The starting design is a 124-residue nanobody that sits against a largely helical face of its target, Group-specific protein. All structures and outcomes here are computed, so read every effect on binding as a prediction.

Target: MQTVEDYLSFLHTKGFKLSEEAQGFIMFGQGYTGASDGIVNAAIEATIKHQLQFDGSYFVALLERLKEEEITDKKSAKAFMRKLQA

Starting binder: QVQLQESGGGLVQAGGSLRLSCTTSGFTFSDSTLSWFRQAPGEEREFVGAIIVKLGLADYADSVKGRFTISRDNAKNTFYLQMNSLKTEDTAVYYCAKKKDPLLNRYDLSDYYWGQGTQVTVSS

A model of the two together, with the target as the first chain:
Amino acid sequence: MQTVEDYLSFLHTKGFKLSEEAQGFIMFGQGYTGASDGIVNAAIEATIKHQLQFDGSYFVALLERLKEEEITDKKSAKAFMRKLQA
Amino acid sequence: QVQLQESGGGLVQAGGSLRLSCTTSGFTFSDSTLSWFRQAPGEEREFVGAIIVKLGLADYADSVKGRFTISRDNAKNTFYLQMNSLKTEDTAVYYCAKKKDPLLNRYDLSDYYWGQGTQVTVSS
């Protein structure tokens, strides 16, 4: 299982260095919603793809929506977010 | 119905400060994501910053980071833009806005309810 820290390092190697502000939103959003690392990483990816950059308020809203839908696995989260963003 | 009303605009010298207010109604304030945008003459409306009201978390456009701060007062259904170290390039009409759905594109202007705008003019 890839941790949030590992995923952020991976993004950095691909040229996506998230700001300290963005990392703060990620850590707070994970703690606030209780989302697993897999869910958080999927939501980061979906946010960047949809917004073409990291958008903290979108990211937190996405985690809240996944929690409201009781989506707890990465595969289901990705499927849900693809439909939301289509 | 969703309503947003800006106030506090005016003329200020470069290096100065100004605080804008946006009073809102017609939606649950604490459940909203609220934004500031600005538009200079002949330019497209551009994002300034946003706040997740219930969390008090805000993010900002790079051009204003460190100079502008968004805050809110839940009791008054009002959020604010504190603008410090103002520059002549900050001259614009400032709009407060509510994204129709927090899961819409930040940069699609049709996805917002808009205030009427307040003029900020920064003189050298």

Numbering is sequential along each chain, not by an antibody scheme. In the binder's CDR2 loop, I52, L55, L57 and D59 cover the target's aromatic patch of F25, F28 and Y32, while K54 pairs with target E64. In CDR3, L103 nestles among target Y58, A61, L62, R65 and L84, and R106 forms a salt bridge with target D55. Each variant makes substitutions in the running best, initially this binder.

Q: What do L57D, A58I, N105M and R106Y do?

A: They bring a large predicted loss, with no reliable bound structure. Plausibly, aspartate cannot replace leucine against target F25 and F28, and tyrosine lacks the charge that paired with target D55.

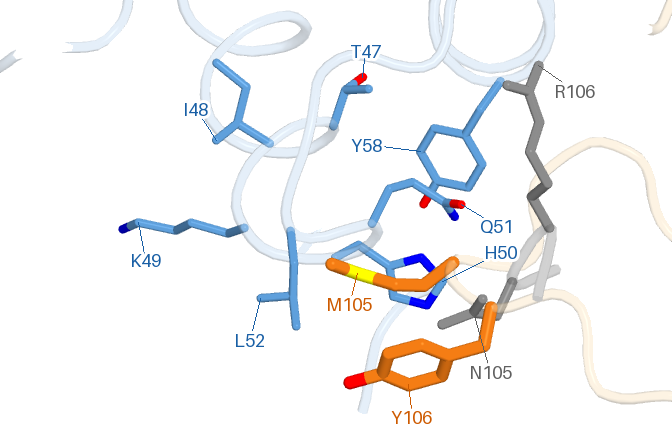
R106Y and N105M overlaid on the earlier pose near target H50, Q51 and Y58, with old side chains gray, new ones orange and target residues blue. Each close-up shows one of several predicted models, with close polar atoms joined by dashes; a bond that most other predictions lack is treated as absent in the text.

Q: How about K54R, D59L and N105P?

A: This is a predicted gain, and becomes the running best. R54 keeps the salt bridge to target E64. L59 still touches target F25 but removes a negative charge near target D55, while P105 settles against target H50. The binder's L104 also gains a backbone hydrogen bond to target Q51. Any of these could contribute.

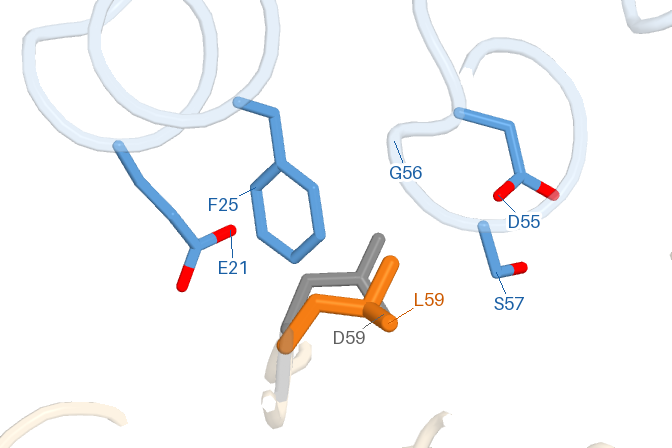
D59L beside target F25 and D55.

Q: What follows from R54G, L55H, L59F and L104K?

A: The set is predicted to be strongly deleterious, and its placement is uncertain. Glycine cannot pair with target E64, and histidine is more polar than the leucine that lay against target F28 and Y32, but neither effect is isolated.

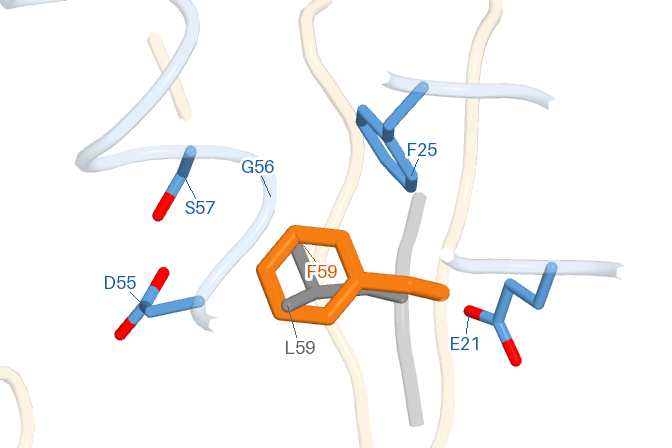
L59F with target E21, F25 and D55.

Q: What happens with I52L and L55P in CDR2?

A: The result is a predicted loss. L52 adds contact with target F25, while P55 keeps target F28 but leaves Y32. Farther away, the binder loses two backbone hydrogen bonds to target Q51 and the salt bridge from framework K65 to target E21, which may outweigh the new packing.

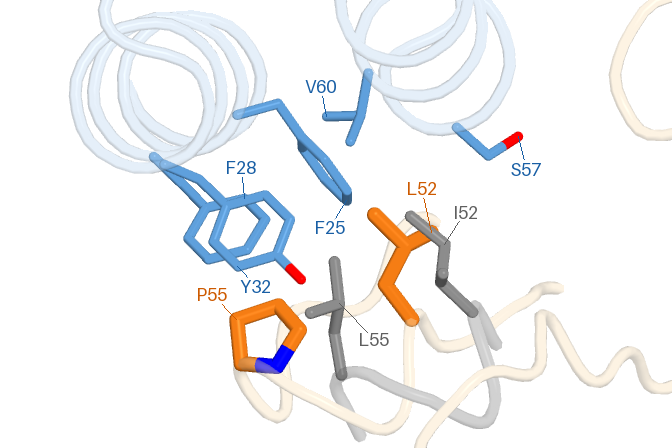
I52L and L55P among target F25, F28, Y32 and V60.

Q: How do L59D and L104G fare?

A: They give a large predicted loss. D59 returns a negative charge to the neighborhood of target D55, while G104 keeps the backbone bond to target Q51. Repulsion or a floppier CDR3 could matter in this background, though the contacts change little.

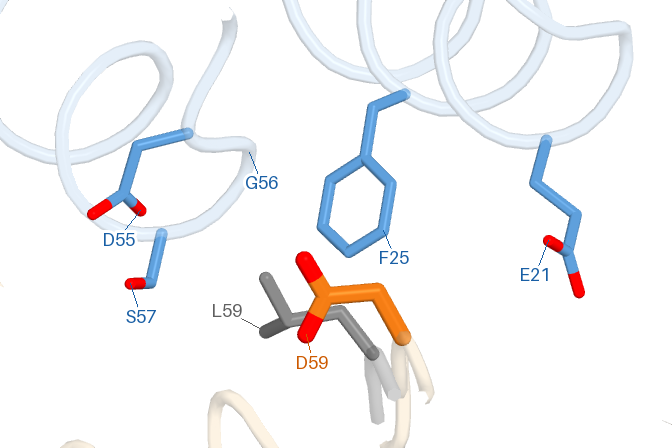
L59D near target F25 and D55.

Q: And L59D and L104G together with P105N and S110A?

A: This is a predicted loss against the running best, though a milder one. D59 again sits near target D55, and N105 only grazes target H50, where proline had packed. Binder Y107 trades packing on target Q51 and L52 for a hydrogen bond to Q53. Position 110 makes no lasting contact.

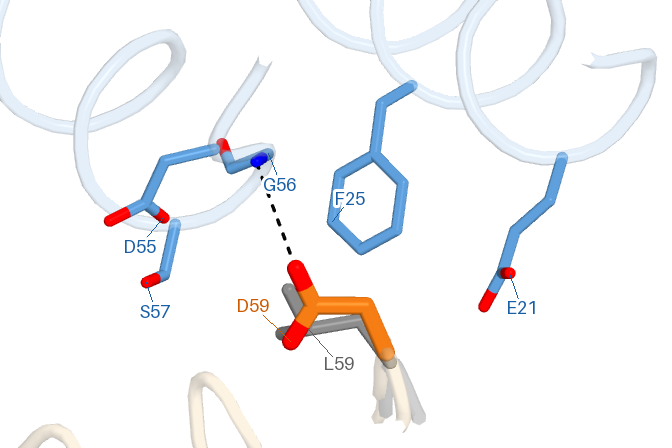
L59D with target F25, D55 and S57.

Q: What is the effect of L55Y and L59I?

A: The pair is predicted to be strongly deleterious. I59 still meets target F25, and Y55 extends to target V60 and hydrogen bonds to E64. However, binder R54 loses its salt bridge to that same glutamate, so tyrosine may be displacing a more useful partner.

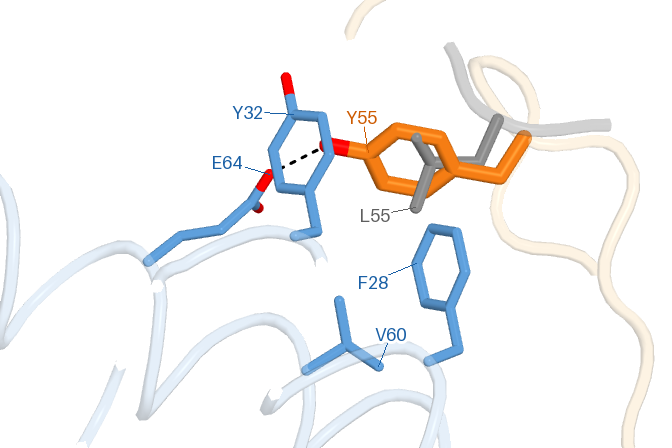
L55Y among target F28, Y32, V60 and E64.

Q: What about P105N and Y107D in CDR3?

A: They are predicted to be beneficial, and both enter the running best. N105 hydrogen bonds to the backbone of target H50. D107 replaces tyrosine's packing on target Q51 and L52 with a hydrogen bond to Q53. Small polar side chains seem to suit this stretch, which offers several hydrogen bonding partners.

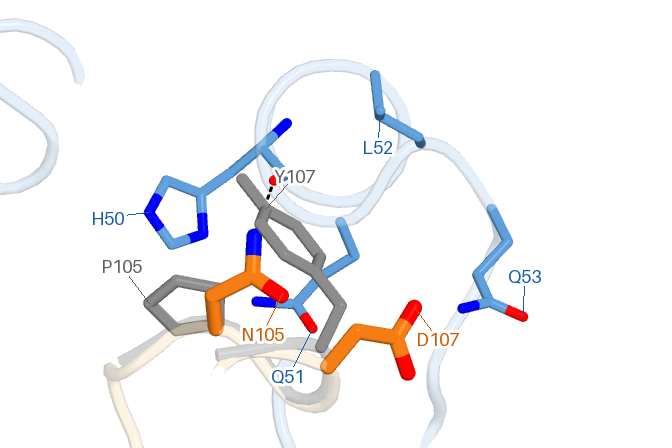
Y107D and P105N along target H50, Q51, L52 and Q53.

Q: Where do A58V, L103D, L104F and R106Q lead?

A: To a large predicted loss, without a convincing docked structure. L103D puts a charge where leucine lay among target Y58, A61 and L62, and R106Q removes the charge that paired with target D55. Both are reasonable suspects.

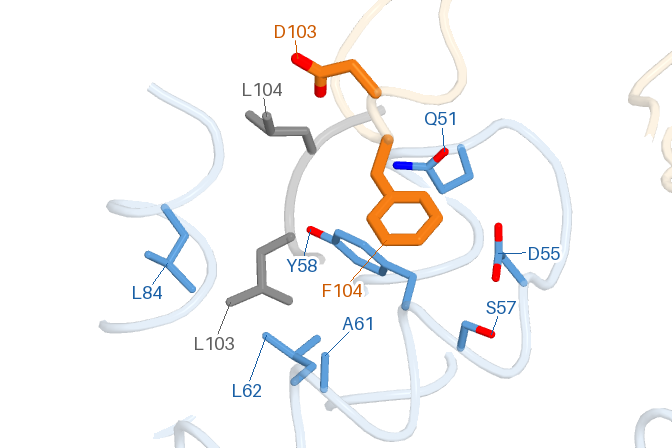
L104F and L103D near target Q51, Y58, A61 and L62.

Q: What if L55P is paired with L59D?

A: A large predicted loss follows. P55 gives up target Y32, while D59 stays on target F25. The binder also loses hydrogen bonds from Y60, N105 and D107 to target E21, H50 and Q53 respectively, suggesting a shift that reaches well beyond CDR2.

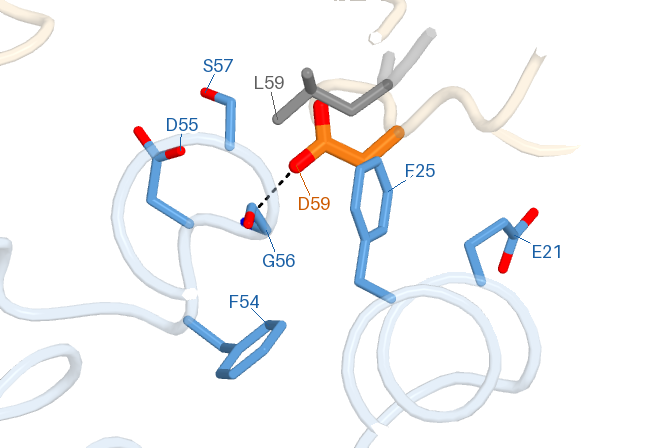
L59D beside target E21, F25 and D55.

Q: How do I52L, L55P, L59D and L104G behave together?

A: They produce a predicted gain and become the running best, although each has appeared in losing variants. L52 now spans target F25, F28 and V60. P55 leaves target Y32, but binder R54 packs against that ring and hydrogen bonds to it, and T33 in CDR1 meets target S57. D59 lies near the like charge of target D55, and G104 makes little contact.

The previous variant lacks only I52L and G104's added flexibility, so one or both of those substitutions apparently make the difference. A substitution's value can depend on its neighbors.

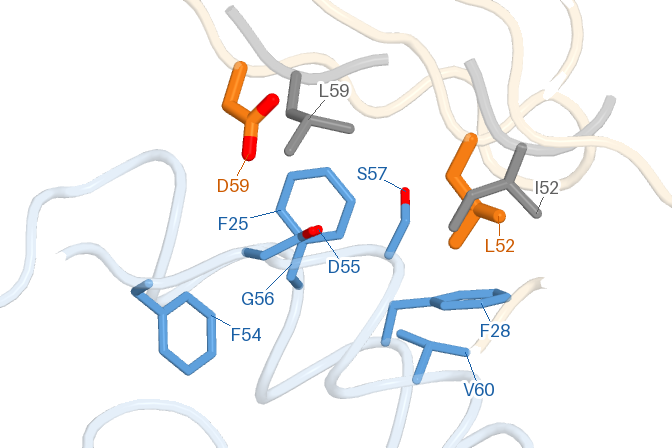
L59D and I52L among target F25, F28, D55 and V60.

Q: What comes of T33L, L52M, L57F and L103W?

A: The predicted loss is large, and no dependable pose emerges. All four original residues touch the target, so bulkier or longer replacements may crowd the fit, particularly tryptophan in leucine's place beside target Y58 and A61.

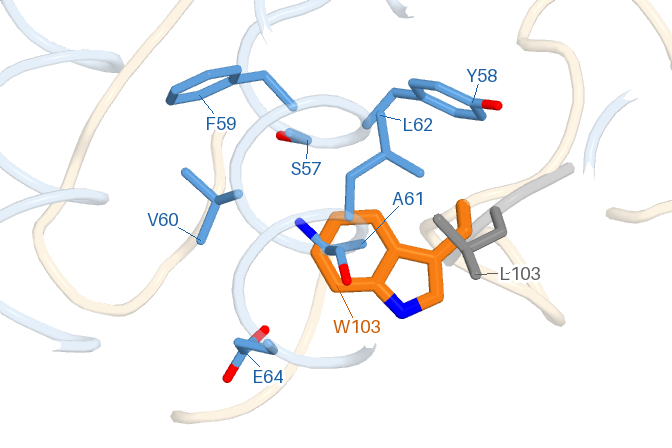
L103W overlaid on the earlier pose near target Y58, A61 and L62.

Q: What do L103I and S110D change?

A: They are predicted to be deleterious. Isoleucine keeps most of leucine's partners but loses target L62, perhaps because it branches closer to the backbone. D110 has no stable target contact, so shape at position 103 is the likelier cause, though the added charge could matter.

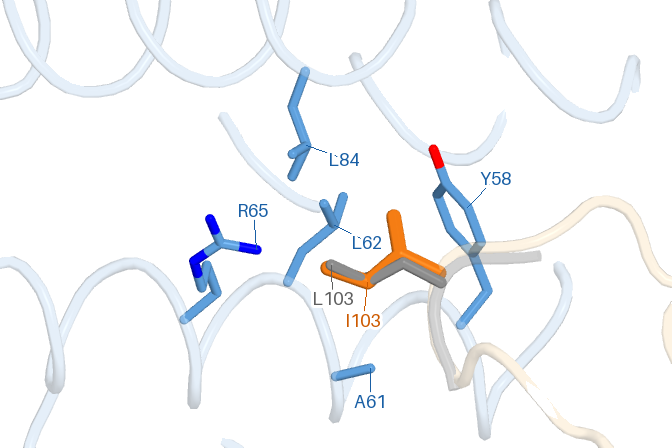
L103I among target Y58, A61, L62, R65 and L84.

Q: How does the binder respond to P55Y and L57I?

A: With a large predicted loss. I57 retains target F25 and F28, and Y55 reaches target Y32, V60 and E64. But binder R54 loses its hold on target Y32, and T33 leaves target S57. Once again, tyrosine's extra contacts seem to come at R54's expense.

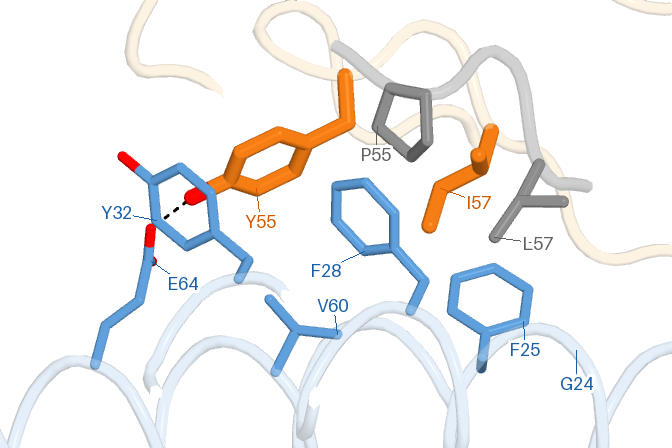
L57I and P55Y with target F25, F28, Y32 and E64.

Q: What about P55N, D107Y and S110A?

A: This variant is a predicted loss. N55 keeps target F28, Y107 gains a hydrogen bond to target Q53, and R54 pairs with target E64. Meanwhile, binder L57 slips off target F28 and D59 off target F25. The new polar links may not repay that lost packing.

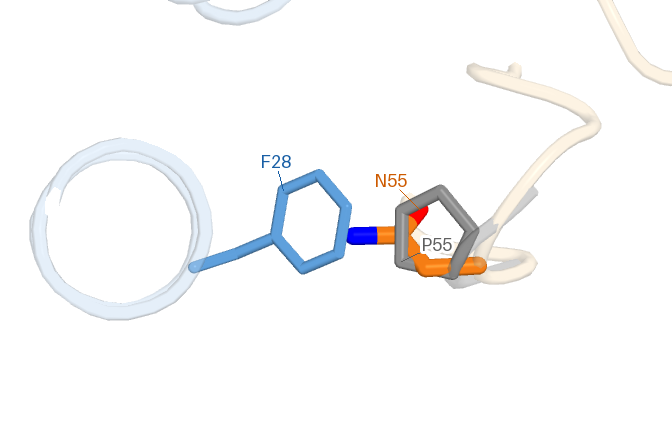
P55N beside target F28.

Q: What results from T33L, L52Y, P55E and D59K?

A: Together they are predicted to be strongly deleterious, leaving the binding geometry unresolved. Tyrosine may be too large for leucine's place among target F25, F28 and V60, and E55 brings charge to a site facing an aromatic ring.

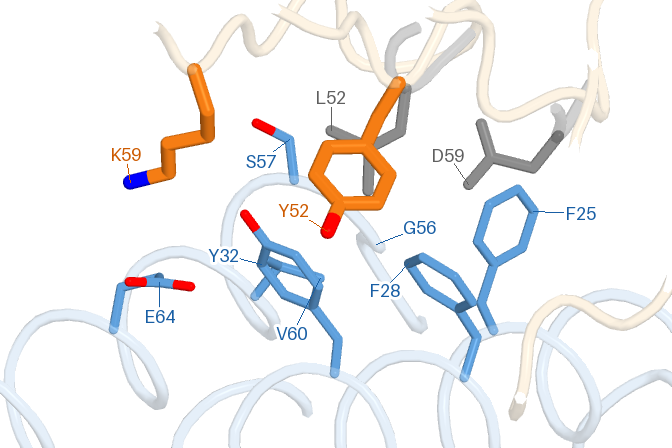
L52Y and D59K near target F25, F28 and V60.

Q: How do D59K, P102E and G104E turn out?

A: They amount to a large predicted loss, with no trustworthy pose. Binder P102 and G104 only brush the target near Y58, so their old contacts explain little. Burying new charges there, or against target F25, could be costly.

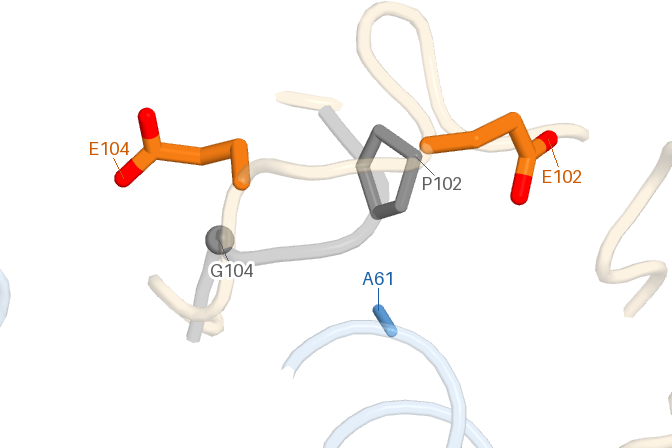
G104E and P102E overlaid on the earlier pose near target A61.

Q: What happens with R54D and R106K?

A: The outcome is a large predicted loss. K106 preserves the salt bridge to target D55, whereas the short, acidic D54 loses arginine's packing and hydrogen bond with target Y32. That points toward position 54, although binder L103 also loses target L84.

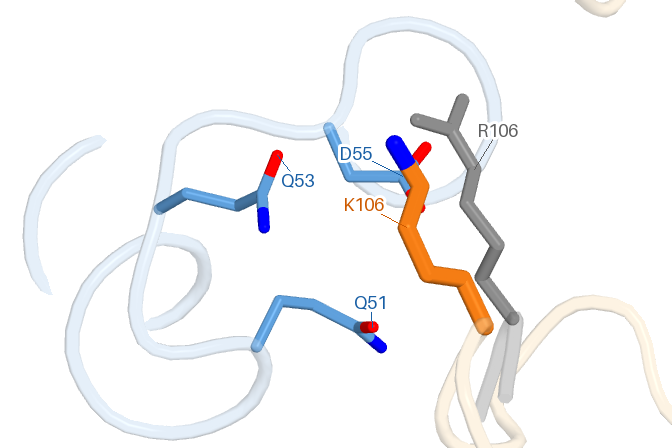
R106K with target Q51, Q53 and D55.

The best design overall comes from the I52L, L55P, L59D and L104G variant, and is a large predicted gain over the start, with a confidently modeled interface. Its net substitutions are I52L, K54R, L55P, L104G and Y107D, since positions 59 and 105 return to their original residues.

Final binder: QVQLQESGGGLVQAGGSLRLSCTTSGFTFSDSTLSWFRQAPGEEREFVGAILVRPGLADYADSVKGRFTISRDNAKNTFYLQMNSLKTEDTAVYYCAKKKDPLGNRDDLSDYYWGQGTQVTVSS

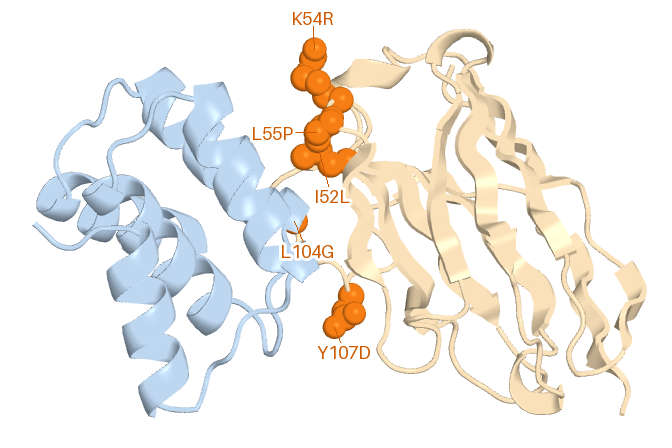
The final complex, with the target pale blue, the binder pale orange and side chains that differ from the start as orange spheres.

For this target, the predictions favor moderately sized hydrophobic side chains at two sites: binder L52 and L57 over target F25 and F28, and binder L103 among target Y58, A61, L62, R65 and L84. Around them, they favor arginine at binder position 54 to engage target Y32, a small residue such as T33 against target S57, and positive charge facing target D55, supplied by K99 and R106.

Proline at binder position 55, aspartate at 59 and glycine at 104 are favored only in combination with the right neighbors. The predictions argue against tyrosine at 55, and, less certainly because the substitutions come in groups, against acidic residues at 54, 57 or 103, bulky rings at 52, 57 or 103, and removing the positive charge at 106.